# Changes to a minibinder against a ferredoxin subunit

The target is the non-heme iron oxygenase ferredoxin subunit from Bacteria candidate phyla.

Target sequence: MRKFITVAQASEIKPGVPLHVEVEDEPIALFKIEGNFYAIADVCTHDGGVLTGGTVEGVVITCPRHGAKFDITTGAVLSMPAFTPVKTYETRVDNGRLQILFDE

Starting binder, the first reference: SNVYGTLTFRLELLPSGLVRMRAHFLLFEDGVPRLEMNGEKDVPPEDVEDTQRDFRAAAEEFVRQQQ

Backbone model:
């Protein structure tokens, strides 16, 4: 069953600074970019490493381990050594709460 | 169909002492380019060989998945 769940207060997410959260043991990275919120799996598809701690430039996050790049808004892979996209989660803000659409 | 990939590296020694490694990957299907991917990483000189090996392994695995 998919439903929106609260994962953070919207005010906790600073522009350009990803926030790592764990939702039912799934690692998720949260972003605020130009007033919009995004959520992706916090797992580089190259080697399973954490993406948070990497560099955010525009809508692009660079994995800190080997430099794979991903589009935060779509999950698309943009550079080697990753070749497959990361999972994305639909987001919304409800009464100051950042929520993602999540499968229980 | 006949699927294969090519991977090349260009290396540049930076003033910092790091090596900028630029990787270029092309995937071909029946002799036609289907996908182009680039990569870039600045690494200590002693890590260049291991980094190239890692990129090559990832590209080889991807090619296998396309076959």
């Amino acid at each position: 069953m998919r439903k929106f769940i609260t994962v953070a207060q919207a005010s906790e997410i600073k522009p350009g600074v990803p926030l790592h959260v764990e939702v039912e043991d799934e690692p998720i990275a949260l972003f605020k970019i130009e007033g919009n919120f995004y959520a992706i799996a916090d797992v580089c598809t190259h080697d399973g490493g954490v993406l948070t701690g990497g560099t955010v430039e525009g809508v692009v996050i660079t994995c800190p381990r080997h430099g794979a790049k991903f589009d935060i808004t779509t999950g698309a892979v943009l550079s080697m050594p990753a070749f497959t996209p990361v999972k994305t989660y639909e987001t919304r803000v409800d009464n100051g709460r950042l929520q993602i659409l999540f499968d229980e | 169909s006949n699927v294969y990939g090519t991977l090349t590296f260009r290396l540049e020694l930076l003033p910092s002492g790091l090596v900028r490694m630029r990787a270029h990957f092309l995937l071909f299907e029946d002799g036609v380019p289907r996908l182009e991917m680039n990569g870039e990483k600045d690494v200590p000189p002693e890590d260049v060989e291991d980094t190239q090996r890692d990129f090559r392994a990832a590209a080889e695995e991807f090619v296998r998945q396309q076959q």

All structures and binding effects here are computed predictions, not experimental measurements.

## Step 1: F62Y

Consider F62Y, which is predicted to leave binding about the same. On the binder's helix, F62 rests against target F83, and tyrosine does likewise. The aromatic ring is preserved and the added hydroxyl finds no evident partner. The reference stays.

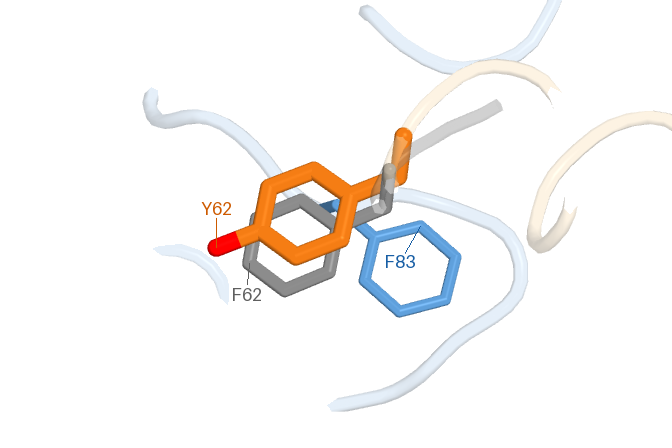
F62Y beside target F83, with the old side chain in gray, the new one in orange and the target in blue. Only one of the repeated predictions is pictured each time, with dashes for its possible hydrogen bonds; some don't hold up in repeat predictions, and the text doesn't count them.

## Step 2: L7R and F62L

I'd call L7R with F62L a loser for predicted binding. In the reference, first-strand L7 touches target M80 and F62 meets target F83; the variant cannot be placed reliably. A charge beside methionine, the loss of a ring, or both may be responsible. Neither change is kept.

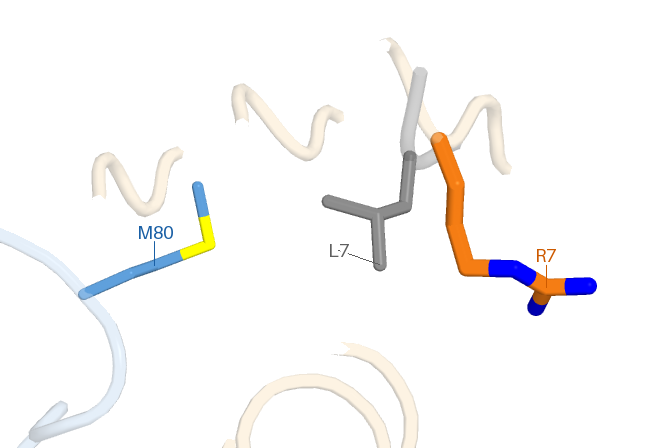
L7R near target M80, overlaid on the reference pose.

## Step 3: F55V

Next to the reference, the F55V variant is expected to bind worse. Helix residue F55 lies against target M80 and P81, and with valine the binding arrangement becomes uncertain. Valine is probably too short to cover this nonpolar patch, and it suits a helix less well. F55 stays.

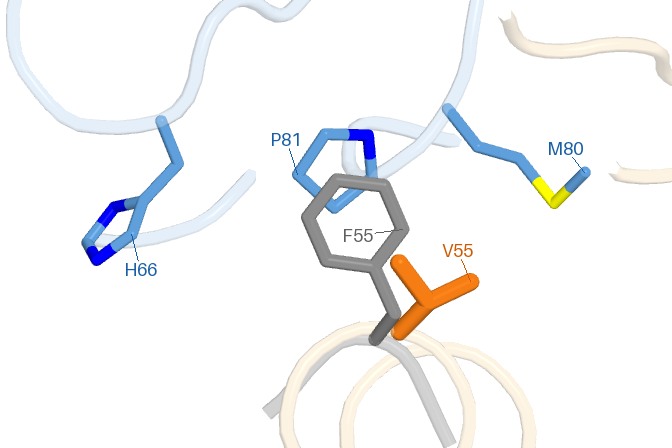
F55V with target H66, M80 and P81.

## Step 4: M37I and A58E

Against the target, the M37I/A58E variant performs worse than the reference in the model. Third-strand M37 reaches target V77, S79 and F83, while helix residue A58 touches target P81. The variant has no dependable pose and is dropped. Isoleucine may lack methionine's flexible reach, or glutamate may crowd the proline.

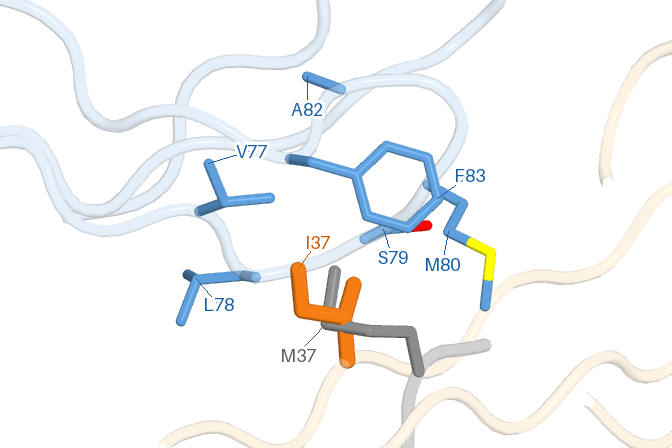
M37I with target V77, S79, M80 and F83.

## Step 5: M37R and F62Y

Today's look is at M37R with F62Y. Predicted call: binding is about unchanged. R37 keeps methionine's contacts, adds target M80 and hydrogen-bonds to the backbone of target F83, which Y62 still touches. Binder A23, however, loses target M80. Arginine's long stem seems able to stand in for methionine, and the gains and loss may cancel. The reference holds.

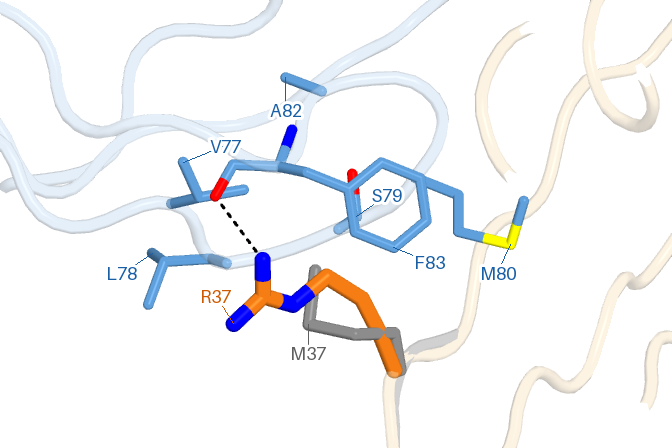
M37R with target V77, S79, M80 and F83.

## Step 6: F25M and F62L

Consider F25M with F62L, which sharply worsens predicted binding. Second-strand F25 contacts target M80 and joins binder F62 against target F83. With both rings gone, the model finds no convincing fit. This suggests that F83 favors aromatic neighbors, though the two changes cannot be separated. Both are discarded.

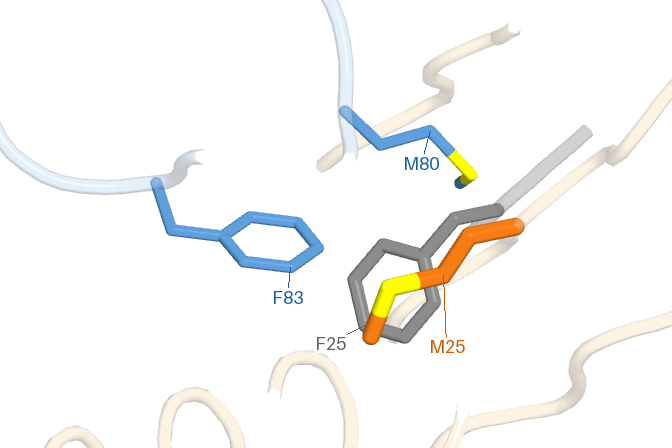
F25M with target M80 and F83.

## Step 7: F55Y

I'd call F55Y a predicted winner for binding the target. Tyrosine keeps the ring against target M80 and P81 and adds a hydrogen bond to the backbone of target H66. The gain likely comes from anchoring the helix with a polar contact while preserving its nonpolar packing. This variant becomes the reference.

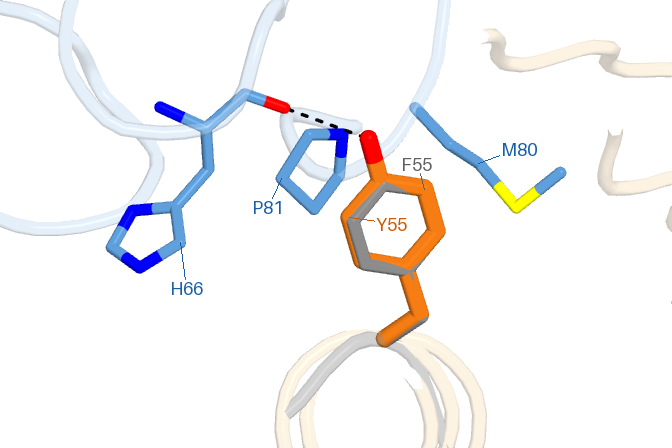
F55Y with target H66, M80 and P81.

## Step 8: K41V and A59P

Next to the reference, the K41V/A59P variant is modelled to bind far worse. Third-strand K41 leans on target H66 and helix residue A59 on target F83, but the variant's contacts are uncertain. Proline within a helix is a natural suspect because it breaks backbone hydrogen bonding, though the short valine may also cost contact. Neither is kept.

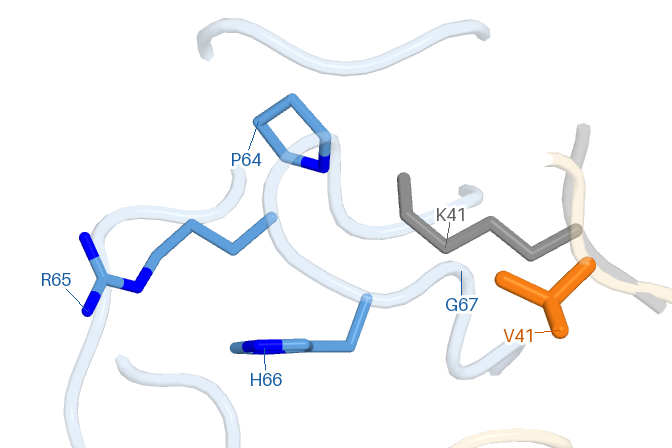
K41V near target R65 and H66, overlaid on the reference pose.

## Step 9: L7D and M37Y

Against the target, the L7D/M37Y variant is predicted to perform far worse than the reference. Binder L7 and M37 both touch target M80, with M37 also spanning target V77, S79 and F83. No reliable complex emerges, and the pair is dropped. Aspartate may be costly to bury beside methionine, and a rigid tyrosine may fit poorly.

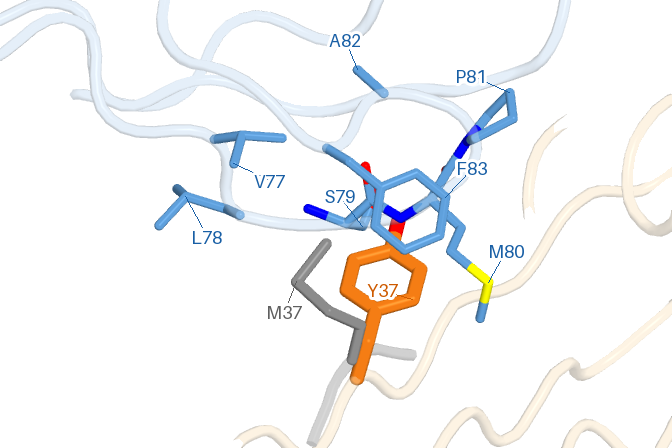
M37Y near target V77, S79, M80 and F83, overlaid on the reference pose.

## Step 10: F25M and D54G

Today it is F25M with D54G. Predicted call: reduces binding. Binder F25 covers target M80 and F83, while helix residue D54 hydrogen-bonds to target H46 and touches target H66. The variant's placement is unsure. Glycine cannot make that side-chain bond and may loosen the helix, but the missing ring could matter too. The reference stays.

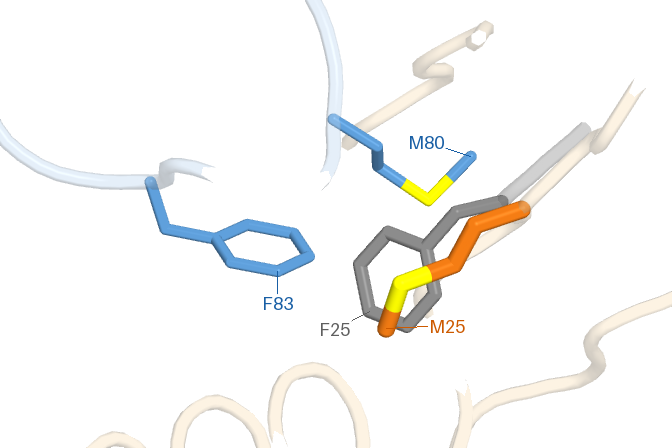
F25M beside target M80 and F83.

## Step 11: R34A and F62Y

Consider R34A with F62Y, which improves computed binding. Third-strand position 34 has no lasting target contact before or after, and Y62 meets target F83 as phenylalanine does. Binder F25 loses target M80, and binder M37 loses target V77.

These contacts do not explain the gain. F62Y alone is neutral in step 1, but that design lacks Y55, so R34A cannot take sole credit. Both changes enter the reference.

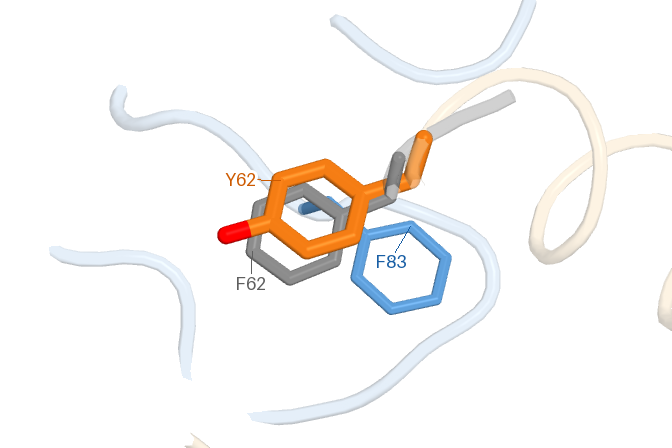
F62Y with target F83.

## Step 12: E40K and Y55W

I'd call E40K with Y55W a heavy loser for predicted binding. W55 still covers target M80 and P81 but lacks tyrosine's bond to the backbone of target H66. On the third strand, E40 grazes target G67, whereas K40 has no stable contact. The lost bond is a plausible cause, alongside the larger ring and the charge reversal. Neither change is kept.

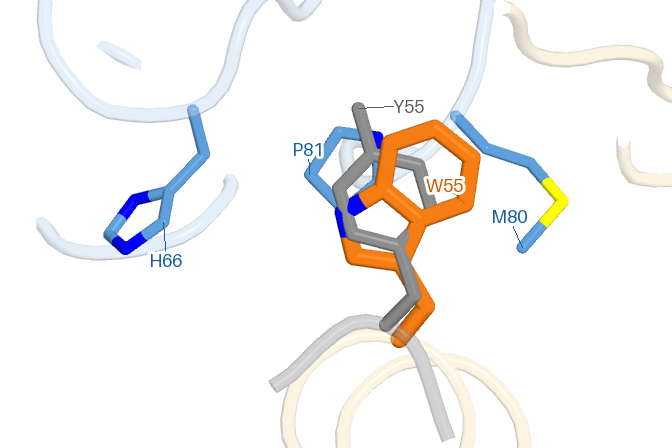
Y55W with target H66, M80 and P81.

## Step 13: M37L and A59V

Next to the reference, the M37L/A59V variant is expected to bind about equally well. L37 preserves the contacts with target S79, M80 and F83. V59 settles against target F83, which alanine only brushes, and binder F25 regains target M80. These modest nonpolar swaps seem tolerated, but the extra contact brings no clear benefit. The reference stays.

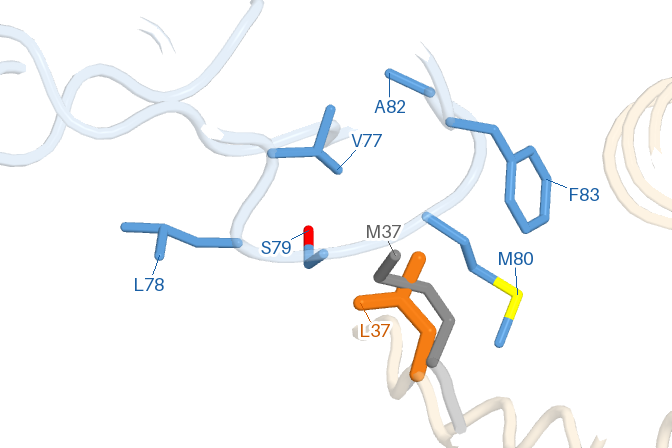
M37L with target S79, M80 and F83.

## Step 14: M37S and Y55N

Against the target, the M37S/Y55N variant performs far worse than the reference in the model. Binder M37 and Y55 together cover target S79, M80, P81 and F83, and Y55 bonds to target H66. The variant has no trustworthy pose and is discarded. Small polar side chains probably leave too much of this largely nonpolar loop uncovered.

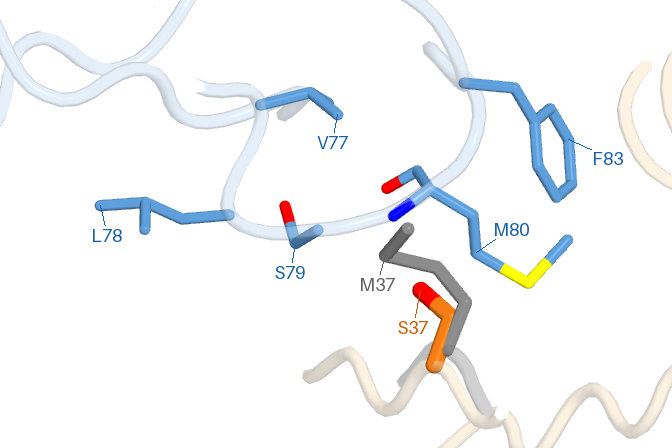
M37S near target S79, M80 and F83, overlaid on the reference pose.

## Step 15: E49D and Y55F

Today's pair is E49D with Y55F. Predicted call: weakens binding. Helix position 49 makes no persistent target contact in either form. F55 retains target M80 and P81 but loses the bond to target H66, while binder A59 gains contact with target F83. Despite the accompanying change, this mirrors step 7 and supports a role for the tyrosine hydroxyl. The reference holds.

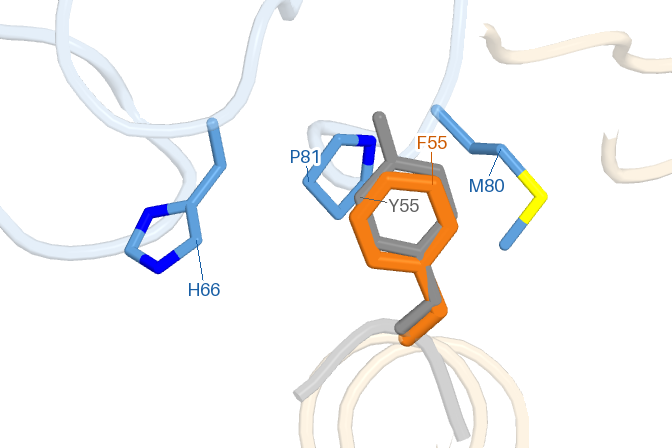
Y55F with target H66, M80 and P81.

## Step 16: T8E and K41I

Consider T8E with K41I, which is predicted to improve binding. First-strand position 8 has no regular target partner either way, and I41 rests on target H66 just as lysine does. The contacts alone leave the gain unexplained. Isoleucine may steady the strand and offer histidine a firmer nonpolar surface, or the binder's more negative charge may help. Both changes join the reference.

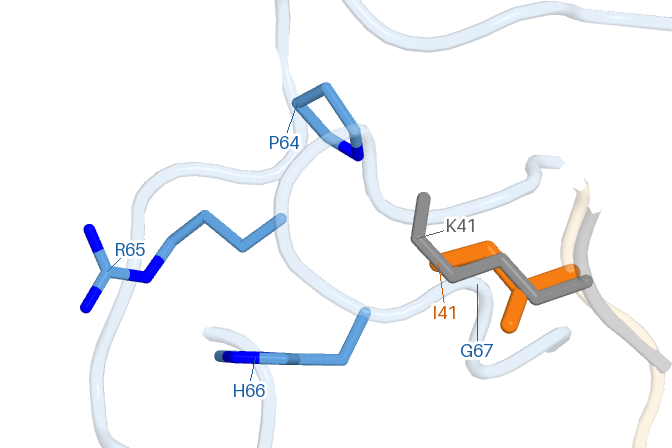
K41I with target R65 and H66.

## Step 17: N38I and G39F

I'd call N38I with G39F a major loser for modelled binding. On the third strand, the backbone of N38 hydrogen-bonds to that of target M80, and G39 skims target S79 and M80. The variant cannot be positioned with confidence. Isoleucine could in principle make the same backbone bond, so a bulky ring may be pushing the chains apart, although neither change is tested alone. Both are dropped.

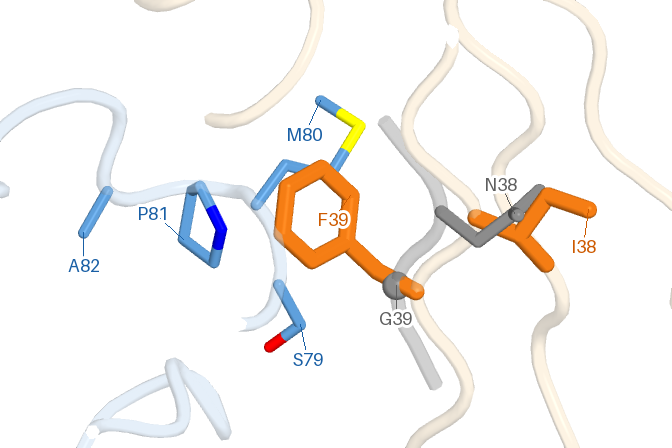
N38I and G39F near target S79, M80 and P81, overlaid on the reference pose.

## Step 18: A23M and D54L

Next to the reference, the A23M/D54L variant is predicted to bind far worse. L54 touches target H46, H66 and P81 but loses aspartate's hydrogen bond to H46. On the second strand, M23 only grazes target M80, which alanine sits against, and binder M37 loses M80 too. Either the missing bond or crowding around the target's methionine could explain the drop. The reference stays.

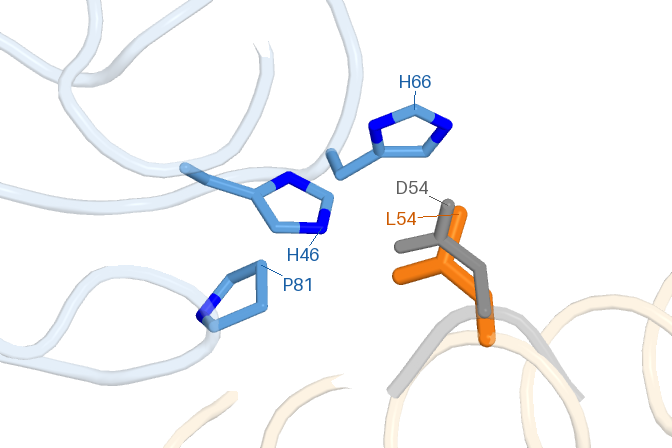
D54L with target H46, H66 and P81.

## Step 19: D54F and A59N

Against the target, the D54F/A59N variant is computed to perform far worse than the reference. Binder D54 engages target H46 and H66, and A59 lightly contacts target M80 and F83; the variant's arrangement is unresolved. Phenylalanine cannot replace the hydrogen bond to H46, and asparagine may sit badly among nonpolar neighbors. Neither is kept.

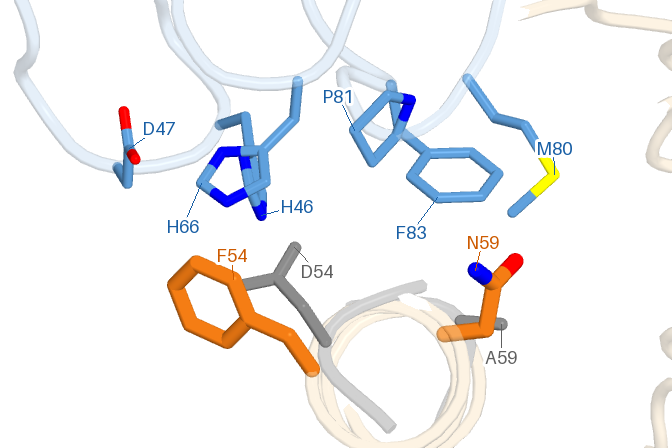
D54F and A59N near target H46, H66, M80 and F83, overlaid on the reference pose.

## The resulting design

The best design is the reference from step 16, carrying T8E, R34A, K41I, F55Y and F62Y. It is predicted to bind far better than the start, and its interface is modelled with confidence.

Final sequence: SNVYGTLEFRLELLPSGLVRMRAHFLLFEDGVPALEMNGEIDVPPEDVEDTQRDYRAAAEEYVRQQQ

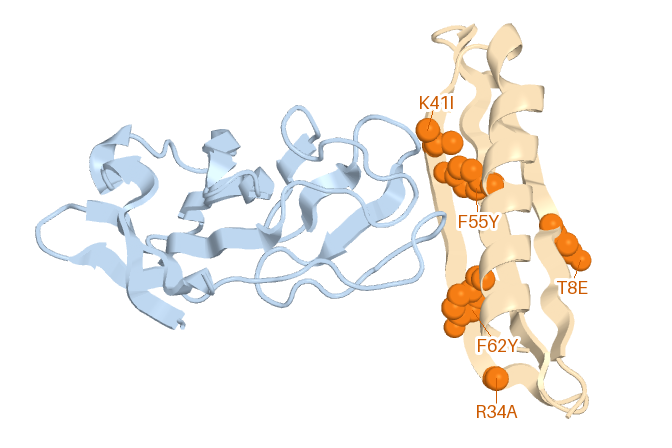
The whole final complex, with the target in pale blue, the binder in pale orange and side chains that differ from the start as orange spheres.

## What this target wants from a binder

The predictions favor a close, mostly nonpolar fit around the target loop from S79 to F83. Binder L7 and a small A23 meet target M80, A58 meets target P81, and aromatic rings at binder positions 25 and 62 meet target F83. Binder position 37 appears to need aliphatic reach: methionine serves, and leucine and arginine are tolerated in paired changes. Binder N38 supplies a backbone bond to target M80, with G39 probably leaving room for it.

Near the target's histidines, the predictions favor specific hydrogen bonds. Tyrosine at binder position 55 has the clearest support, covering target M80 and P81 while bonding to the backbone of target H66. Binder D54 bonds to target H46, and binder I41 lies against target H66, though K41I's benefit is seen only together with T8E.

The predictions argue against replacing binder Y55. With less certainty, since the evidence comes from paired changes, they also disfavor replacing D54, removing the rings at 25 and 62, placing charge at 7 or 58, adding bulk at 23 or 39, and putting proline within the helix.